# A minibinder against a phage Cro-like repressor

The target was a phage Cro-like repressor from Lactobacillaceae.

Target sequence: MSFEVNLELIKTVRVKKGMSLTHMAEVLGLPSTDKYSRREKGEYRFRAVEIPAVAKELGIPYEKIFVSSLRKSKKESVSKHIHAQREEAVK

Starting binder: DEEEEEEDEEEEEEEEFDLELLLRILNALAAGDIDGAADAFEQLMRRVSEADIEIILRFIYAILRYLVQQGLASPAEVREFRRRVAAIRAAR

Predicted structure:
Amino acid sequence: MSFEVNLELIKTVRVKKGMSLTHMAEVLGLPSTDKYSRREKGEYRFRAVEIPAVAKELGIPYEKIFVSSLRKSKKESVSKHIHAQREEAVK
Amino acid sequence: DEEEEEEDEEEEEEEEFDLELLLRILNALAAGDIDGAADAFEQLMRRVSEADIEIILRFIYAILRYLVQQGLASPAEVREFRRRVAAIRAAR
């Protein structure tokens, strides 16, 4: 099992709630809106303490802020062309 | 775009070493490797402030609760990690 930050979820929830990039930069204490934008795009990494702050601000449960190999199987219908011979995810 | 990503990425990865350590803690806990998790936590403590440690620990324990609920960690492992954390913090 490995943990990675779920950047797609962070962006989706922020946009859905109508929160600005500037607001998020202020919440994290970043010097510019661009610094937050680059983190959300994956061009820069979040710092360790920024992850729980983002989750808290956006109302994302802490366990959902990561993408892990233990993901919900309902998303396994993405594609059969990926040579699903790997890990044979449980459906 | 004024800033080339190669220099920024290297600097960010070095500055964001604390995120890498946090991920190591979580991965070790999910694997039942309490010794590895404690070692990574000790390294993390050297890189962040006391205020940040409190925030990070609350976050780690929330994830641990989730792991227990999923059957990926046991309450005994949680108790052992808490014990190791307390010892590390007391030793400074």
């Amino acid at each position: 099992m490995s943990f990675e930050v779920n950047l797609e979820l962070i962006k989706t929830v922020r946009v859905k709630k109508g929160m600005s990039l500037t607001h998020m930069a202020e919440v994290l204490g970043l010097p510019s809106t661009d610094k937050y934008s680059r983190r959300e795009k994956g061009e820069y990494r979040f710092r360790a303490v920024e992850i729980p702050a983002v989750a808290k601000e956006l109302g994302i449960p802490y366990e959902k802020i990561f993408v892990s190999s233990l993901r919900k199987s309902k998303k396994e219908s993405v594609s059969k062309h990926i040579h699903a011979q790997r890990e044979e995810a449980v459906k | 775009d004024e800033e080339e990503e190669e220099e920024d990425e290297e600097e960010e990865e070095e500055e964001e070493f604390d995120l890498e350590l946090l991920l190591r803690i979580l991965n070790a806990l999910a694997a039942g490797d309490i010794d590895g998790a404690a070692d990574a936590f000790e390294q993390l403590m050297r890189r962040v402030s006391e205020a940040d440690i409190e925030i990070i620990l609350r976050f780690i324990y929330a994830i641990l609760r989730y792991l227990v609920q999923q059957g990926l960690a046991s309450p005994a492992e949680v108790r052992e990690f808490r014990r190791r954390v307390a010892a590390i913090r007391a030793a400074r």

All structures and outcomes here were predicted by computation, and none was measured.

## Helices 1 and 3 and a neighbouring loop

Round 1 made E12Q+E14D+L19Q+F59L in the binder. In helix 1, E12 touched target Y44, E14 had no steady partner, and L19 lay against target F46. In helix 3, F59 covered target I51, P52, Y62, I65 and F66. The variant was predicted to outperform the starting design and became the reference. The pose shifted, and L59 kept P52, Y62 and F66. Q19 met target R45 and I51 and hydrogen-bonded to the F46 backbone, which leucine's side chain cannot do. That bond may have helped, although no substitution was tested alone.

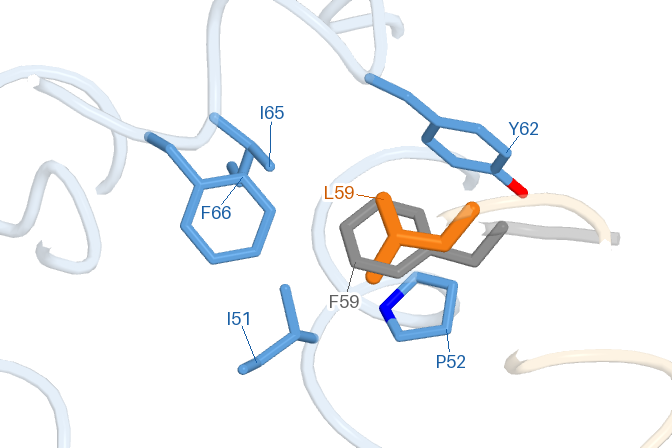
F59L beside target I51, P52, Y62, I65 and F66, with the old side chain gray, the new one orange and target residues blue. These views use one predicted model apiece and draw its polar contacts as dashes; the text goes by what most predictions agree on, which may be fewer bonds.

Round 2 tried S74T at a binder loop position with no steady target contact. It left predicted binding as it was, and the reference stayed. T74 found no partner either, so its extra methyl group probably had little to act on.

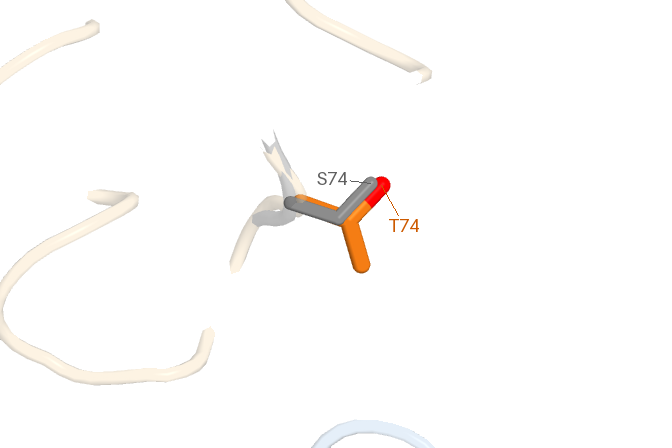
S74T, with the old binder laid onto the new pose and no target residue close enough to draw.

Round 3 combined E16D+L26V+I63G. Binder E16 touched target Y44, while L26 and I63 shared target F3 and F66, with I63 also reaching E63. Predicted affinity fell. D16 touched target R45 and V26 kept both phenylalanines, but G63 contacted nothing steadily. Glycine removes packing surface and tends to destabilize helices, making it a plausible cause.

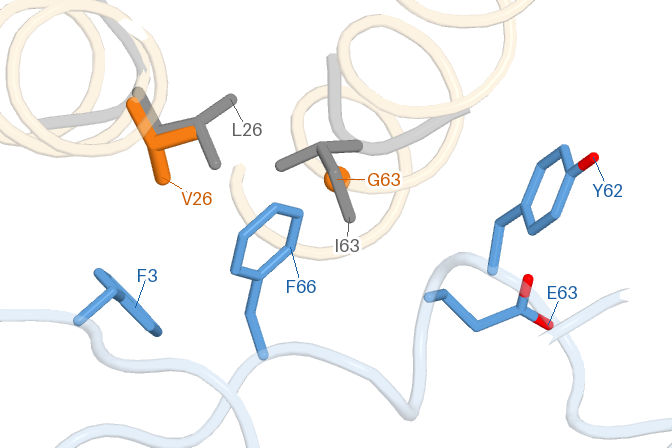
I63G and L26V near target F3, Y62, E63 and F66.

Round 4 tested L26F+A30D+R58N+L59I. Binder L26 rested on target F3 and F66, A30 on M1, and L59 on P52, Y62 and F66, while R58 grazed Y62. The predicted effect on binding was negative. The pose shifted and D30 moved to target F3, but the other three kept their partners. A charge beside an aromatic ring, or poorly fitting hydrophobic shapes, might have been responsible.

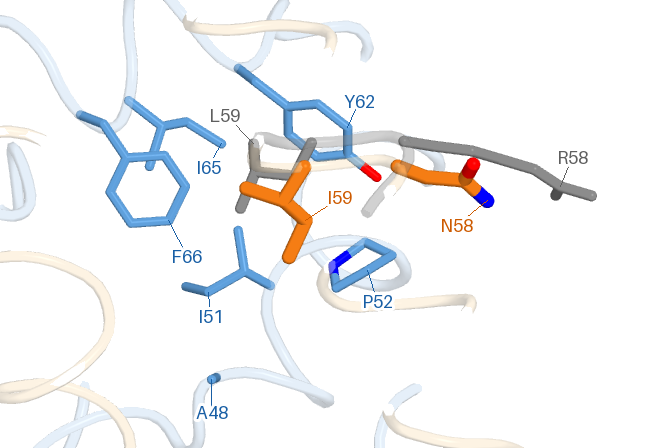
L59I and R58N near target P52, Y62 and F66.

Round 5 made Q12E+E16Q+L72F. Binder Q12 and E16 both touched target Y44, and loop residue L72 touched target L70 and K74. The prediction was no change in binding, so none was kept. In a shifted pose, E12 formed a salt bridge with target K35, Q16 hydrogen-bonded to the R45 backbone, and F72 met M1 and L70. These peripheral contacts apparently offered no net advantage.

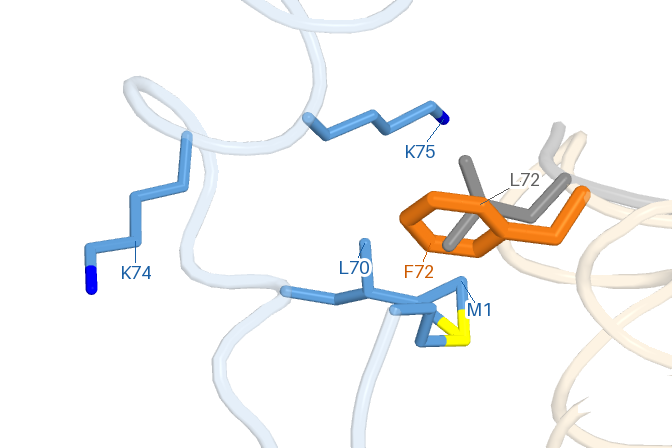
L72F near target M1, L70, K74 and K75.

## The target's R47 loop and the adjoining hydrophobic patch

Round 6 introduced E16R+D18Q+R58K. Binder E16 touched target Y44, D18 lay against R47 and A48 and hydrogen-bonded to the A48 backbone, and R58 brushed Y62. This binder was predicted to outperform the reference and replaced it. R16 lay along target R45, Q18 kept R47 and the backbone bond, and K58 remained marginal. Binder L44, in helix 2, now reached A48. Closer seating there may have helped, but the credit belonged to the set.

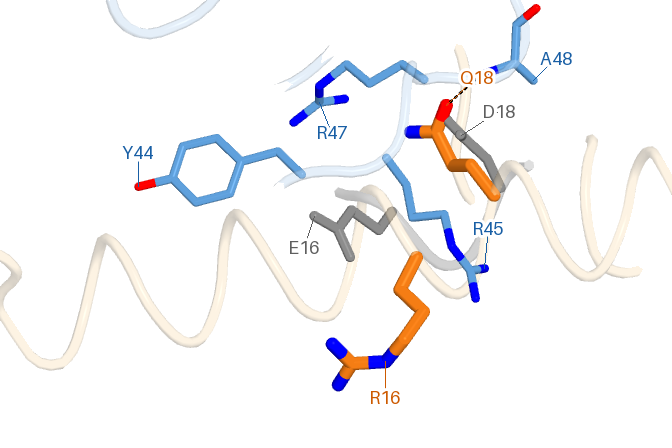
D18Q and E16R beside target Y44, R45, R47 and A48.

Round 7 tried E11D, where the binder's glutamate only skimmed target K35 and R47. The substitution left modelled binding about the same and was not retained. D11 formed a salt bridge with R47. Exposed ion pairs often contribute little, because water already solvates both charges well.

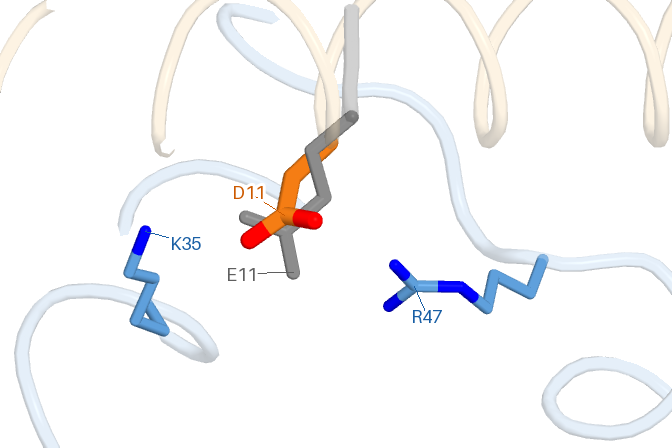
E11D near target K35 and R47.

Round 8 tested L59V, at the binder leucine facing target P52, Y62 and F66. A great deal of predicted affinity was lost. V59 kept all three partners, but binder Q18 lost target R47, L44 lost A48, and E15 came near the like-charged target E50. Valine is shorter and branches next to the backbone, so it may have fitted poorly and disturbed distant contacts. Isoleucine, in the losing round 4, shares that branching.

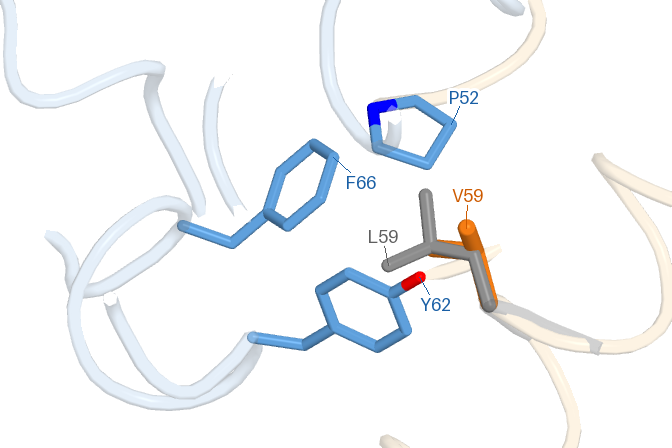
L59V beside target P52, Y62 and F66, with the old binder laid onto the new pose.

Round 9 combined Q18A+Q19K+L72E. Binder Q18 and Q19 hydrogen-bonded to the backbone of target A48 and F46, respectively, while L72 hardly reached M1 and L70. The predicted effect was strongly negative. No reliable pose emerged, so new contacts could not be read. Removing both glutamines, and placing a lysine near target R45, were plausible causes.

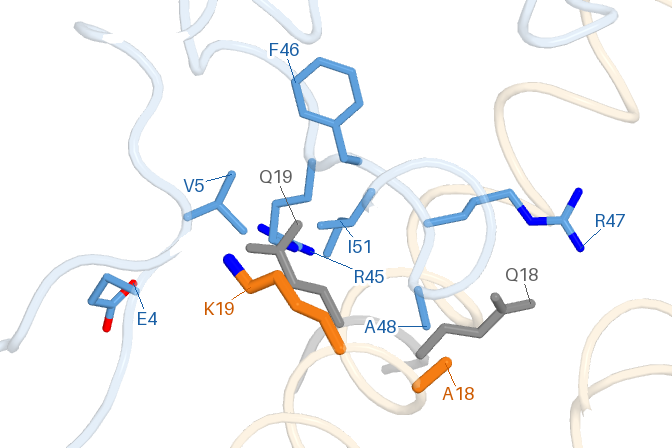
Q19K and Q18A near target R45, F46, R47 and A48.

Round 10 made Q18N alone, shortening the binder side chain that touched target R47 and bonded to A48. The prediction was a large loss of binding. N18 only grazed A48, with no hydrogen bond, and the contact of binder L44 with A48 also vanished. Asparagine probably held its amide too far back. The equally short D18 had made the bond, however, perhaps positioned by its attraction to R47.

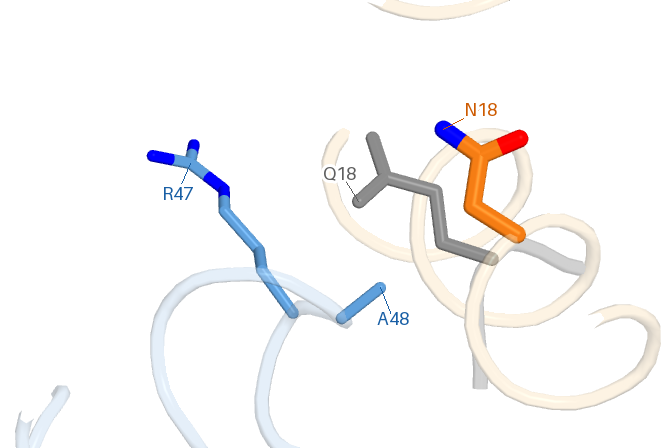
Q18N beside target R47 and A48.

Round 11 tested D8L+E15D+Q18M+L26Q. Binder D8 brushed target K35, E15 formed salt bridges with R39 and R47, Q18 bonded to A48, and L26 rested on F3 and F66. The variant was predicted to underperform the reference by far, and its placement was uncertain. Methionine cannot reproduce an amide's hydrogen bonding, and glutamine is a polar partner for two phenylalanines, so either could have contributed.

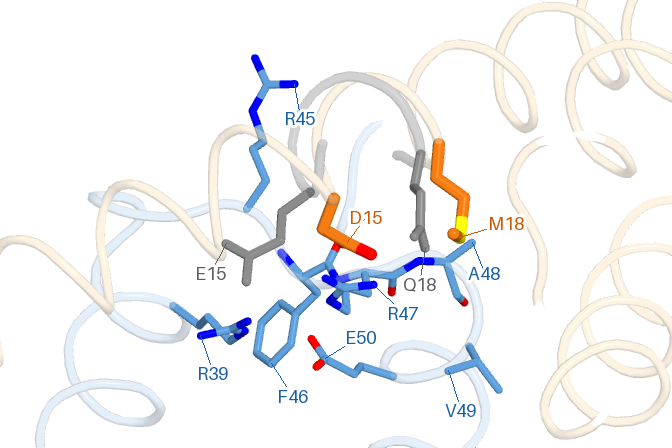
E15D and Q18M near target R39, R47 and A48, with the variant laid onto the earlier design's pose.

Round 12 tried I63V, at the binder residue touching target F3, E63 and F66. Predicted binding stayed about level, and isoleucine was kept. V63 lost E63 but held both phenylalanines, and binder L67 reached F3. Set beside the glycine of round 3, this suggested that a modest hydrophobic side chain sufficed here.

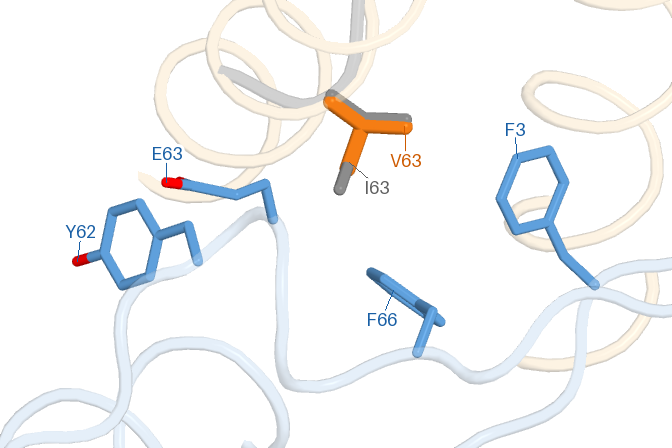
I63V near target F3, Y62, E63 and F66.

## The edges and centre of the binding face

Round 13 made R16D+A30E+I55K. Binder R16 touched target R45, A30 touched M1, and I55 lay over V49 and P52. Affinity was predicted to drop. D16 kept R45, and E30 met target F3 and formed a salt bridge with R71. K55 lost P52, and binder E15 lost its bridge to R47. Putting a charge on the nonpolar V49 and P52 surface may have outweighed the new ion pair.

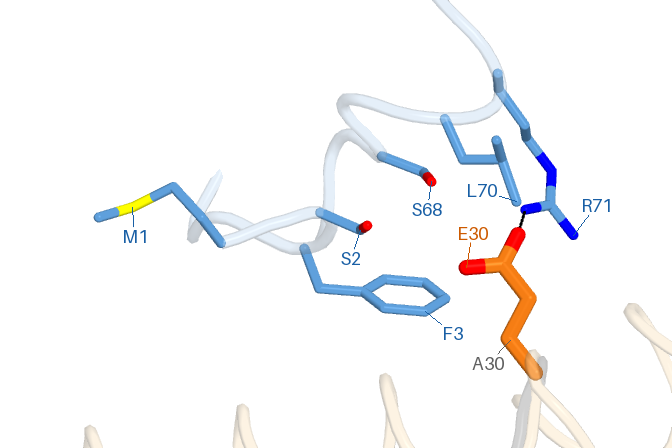
A30E near target M1, F3 and R71.

Round 14 tested E15A, at the binder glutamate paired with target R39 and R47. The predicted effect on binding was positive, and this became the reference. A15 gave up both salt bridges but still touched R47, and binder E11 now rested against R47 too. The contacts did not fully explain the gain. Alanine may have stabilized the acidic helix or left the arginine more room.

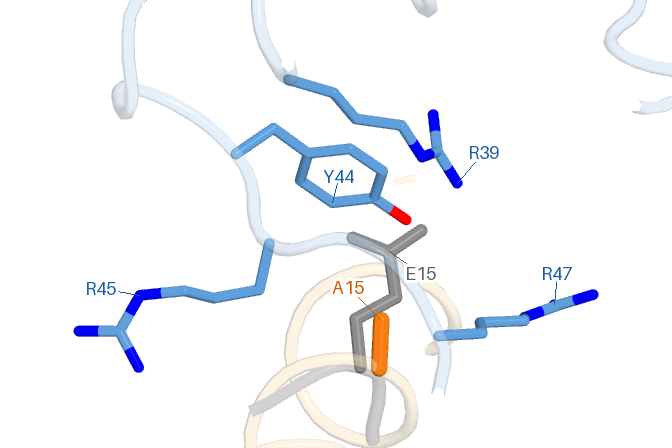
E15A beside target R39, Y44, R45 and R47.

Round 15 combined Q12E+Q19L+A30K+L72Y. Binder Q12 touched target Y44, Q19 touched V5 and R45 and bonded to the F46 backbone, A30 touched M1, and L72 had no steady partner. The computed result was a large loss. L19 kept V5 and R45 without the hydrogen bond, K30 added target F3, and binder E11 and L44 lost packing contacts. Together with rounds 1 and 9, this pointed to Q19, without isolating it.

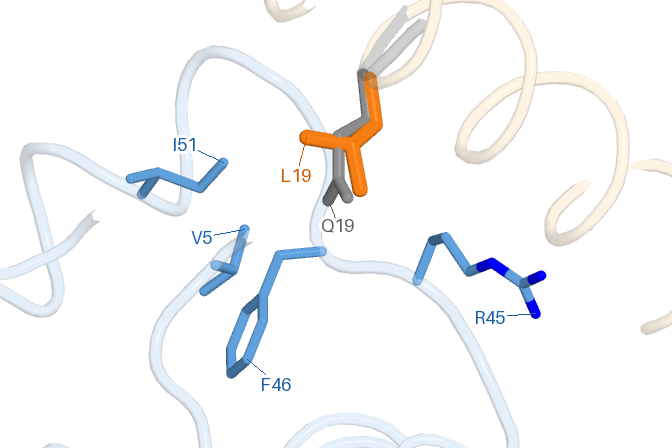
Q19L near target V5, R45, F46 and I51.

Round 16 tried L23V+A30V+L59D. Binder L23 contacted target F3, E4 and F66, A30 contacted M1, and L59 contacted P52, Y62 and F66. The variant was predicted to underperform the reference. V23 lost E4, V30 had no steady partner, and D59 kept only P52. Binder N27 switched its hydrogen bond from the F3 backbone to M1. A carboxylate probably suited the aromatic patch poorly, although the contacts did not explain why the loss was milder than with L59V alone.

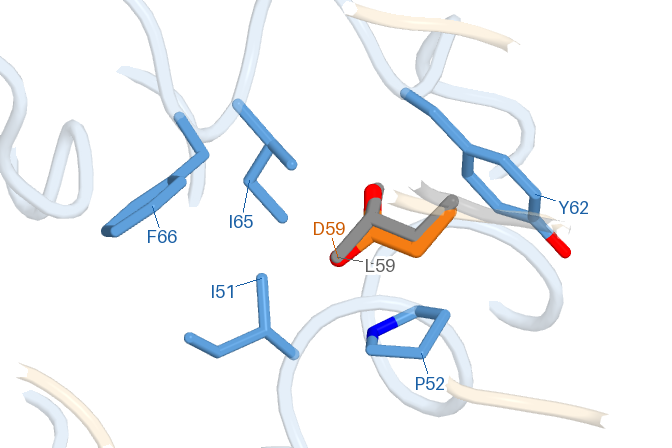
L59D beside target I51, P52, Y62, I65 and F66.

Round 17 made E11M+Q12E+I56R. Binder E11 formed a salt bridge with target R47, Q12 touched Y44, and I56 covered A48 and V49. Together they greatly weakened predicted binding, and the model settled on no trustworthy pose. Q12E had been tolerated in round 5, which cast suspicion on the lost salt bridge or on the bulky, charged R56 facing small nonpolar residues.

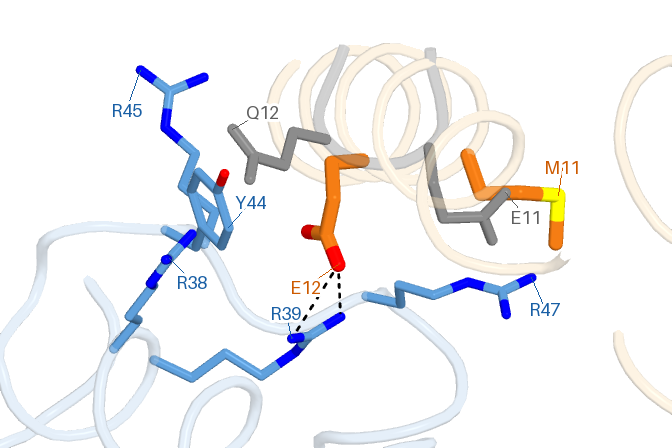
E11M and Q12E near target R38, R39, Y44, R45 and R47.

Round 18 tested E20A+A30V+K58I+I63V. Binder E20 and K58 lightly touched target R45 and Y62, respectively, A30 touched M1, and I63 touched F3, E63 and F66. Predicted affinity was neither gained nor lost, and the reference stood. V30 added F3 and I58 settled against Y62, while V63 kept only F66, A20 had no partner, and binder E11 lost R47. Gains and losses may have cancelled.

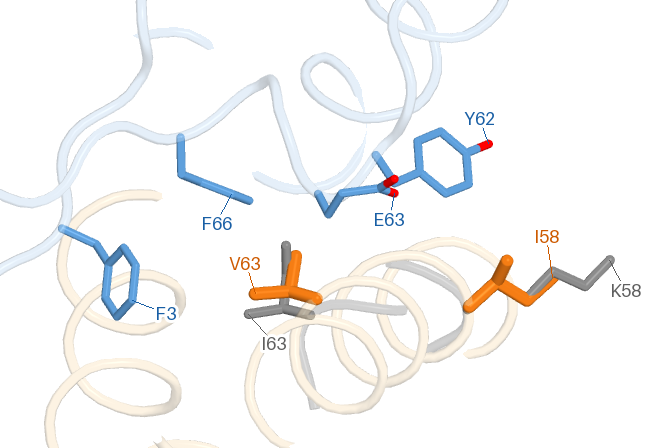
I63V and K58I near target F3, Y62, E63 and F66.

Round 19 combined E11D+Q12E+Y66K+L72Y. Binder E11 paired with target R47, Q12 touched Y44, Y66 touched E63, and L72 lacked a steady contact. The predicted effect was neutral, so none was carried forward. D11 bridged target R39 and R47, E12 and K66 hydrogen-bonded to the backbone of target R45 and E63, respectively, and Y72 met M1 and L70. Extra contacts at the rim again seemed to add little.

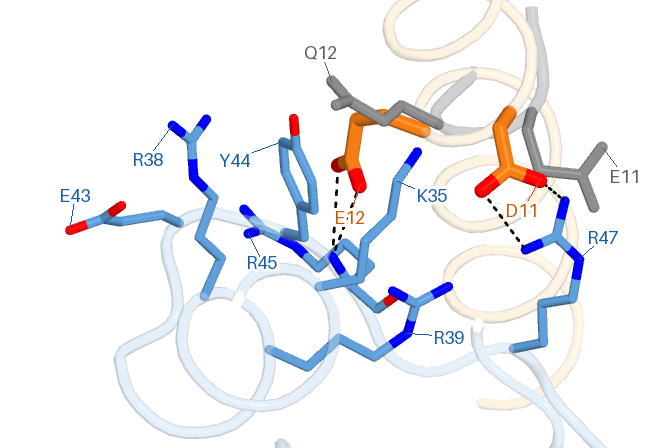
E11D and Q12E near target R39, Y44, R45 and R47.

## The whole interface

The best design was the reference from round 14, carrying E12Q+E14D+E15A+E16R+D18Q+L19Q+R58K+F59L. It was predicted to bind far better than the starting design, with a confidently modelled interface.

Final binder: DEEEEEEDEEEQEDARFQQELLLRILNALAAGDIDGAADAFEQLMRRVSEADIEIILKLIYAILRYLVQQGLASPAEVREFRRRVAAIRAAR

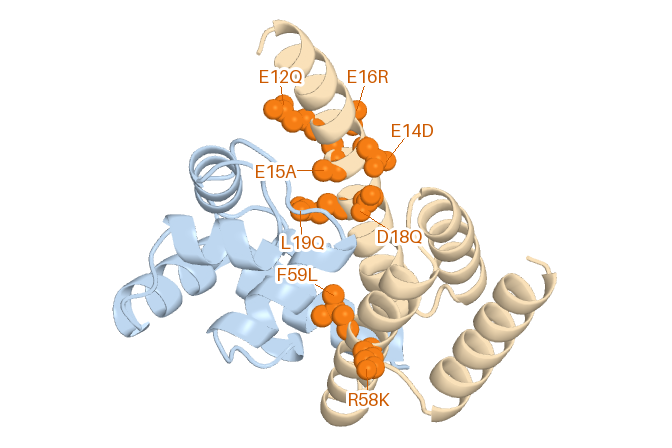
The final complex, with the target pale blue, the binder pale orange and side chains that differ from the start as orange spheres.

The predictions favored a binder that combined hydrogen bonds to the target's backbone with hydrophobic packing. Binder Q18 and Q19 bonded to target A48 and F46, and every variant that replaced either glutamine fared far worse, although only position 18 was tested alone. Binder N27, never varied, supplied another backbone bond at target F3.

On the hydrophobic side, the predictions favored leucine at binder position 59 against target P52, Y62 and F66, and isoleucine or valine at 63. Binder L23 and L26 covered target F3 and F66, while I55 and I56 covered the surface from A48 to P52. Valine at 59 was costly by itself, and glycine at 63 or charges at 30, 55, 56 and 59 appeared only in losing combinations, so these looked best avoided.

At the rim, alanine was preferred to glutamate at binder position 15, and positions 11, 12, 58, 66, 72 and 74 tolerated some change. Added salt bridges there brought no predicted gain. The models favored preserving the two glutamines and a well-fitted nonpolar centre over adding charge pairs around them.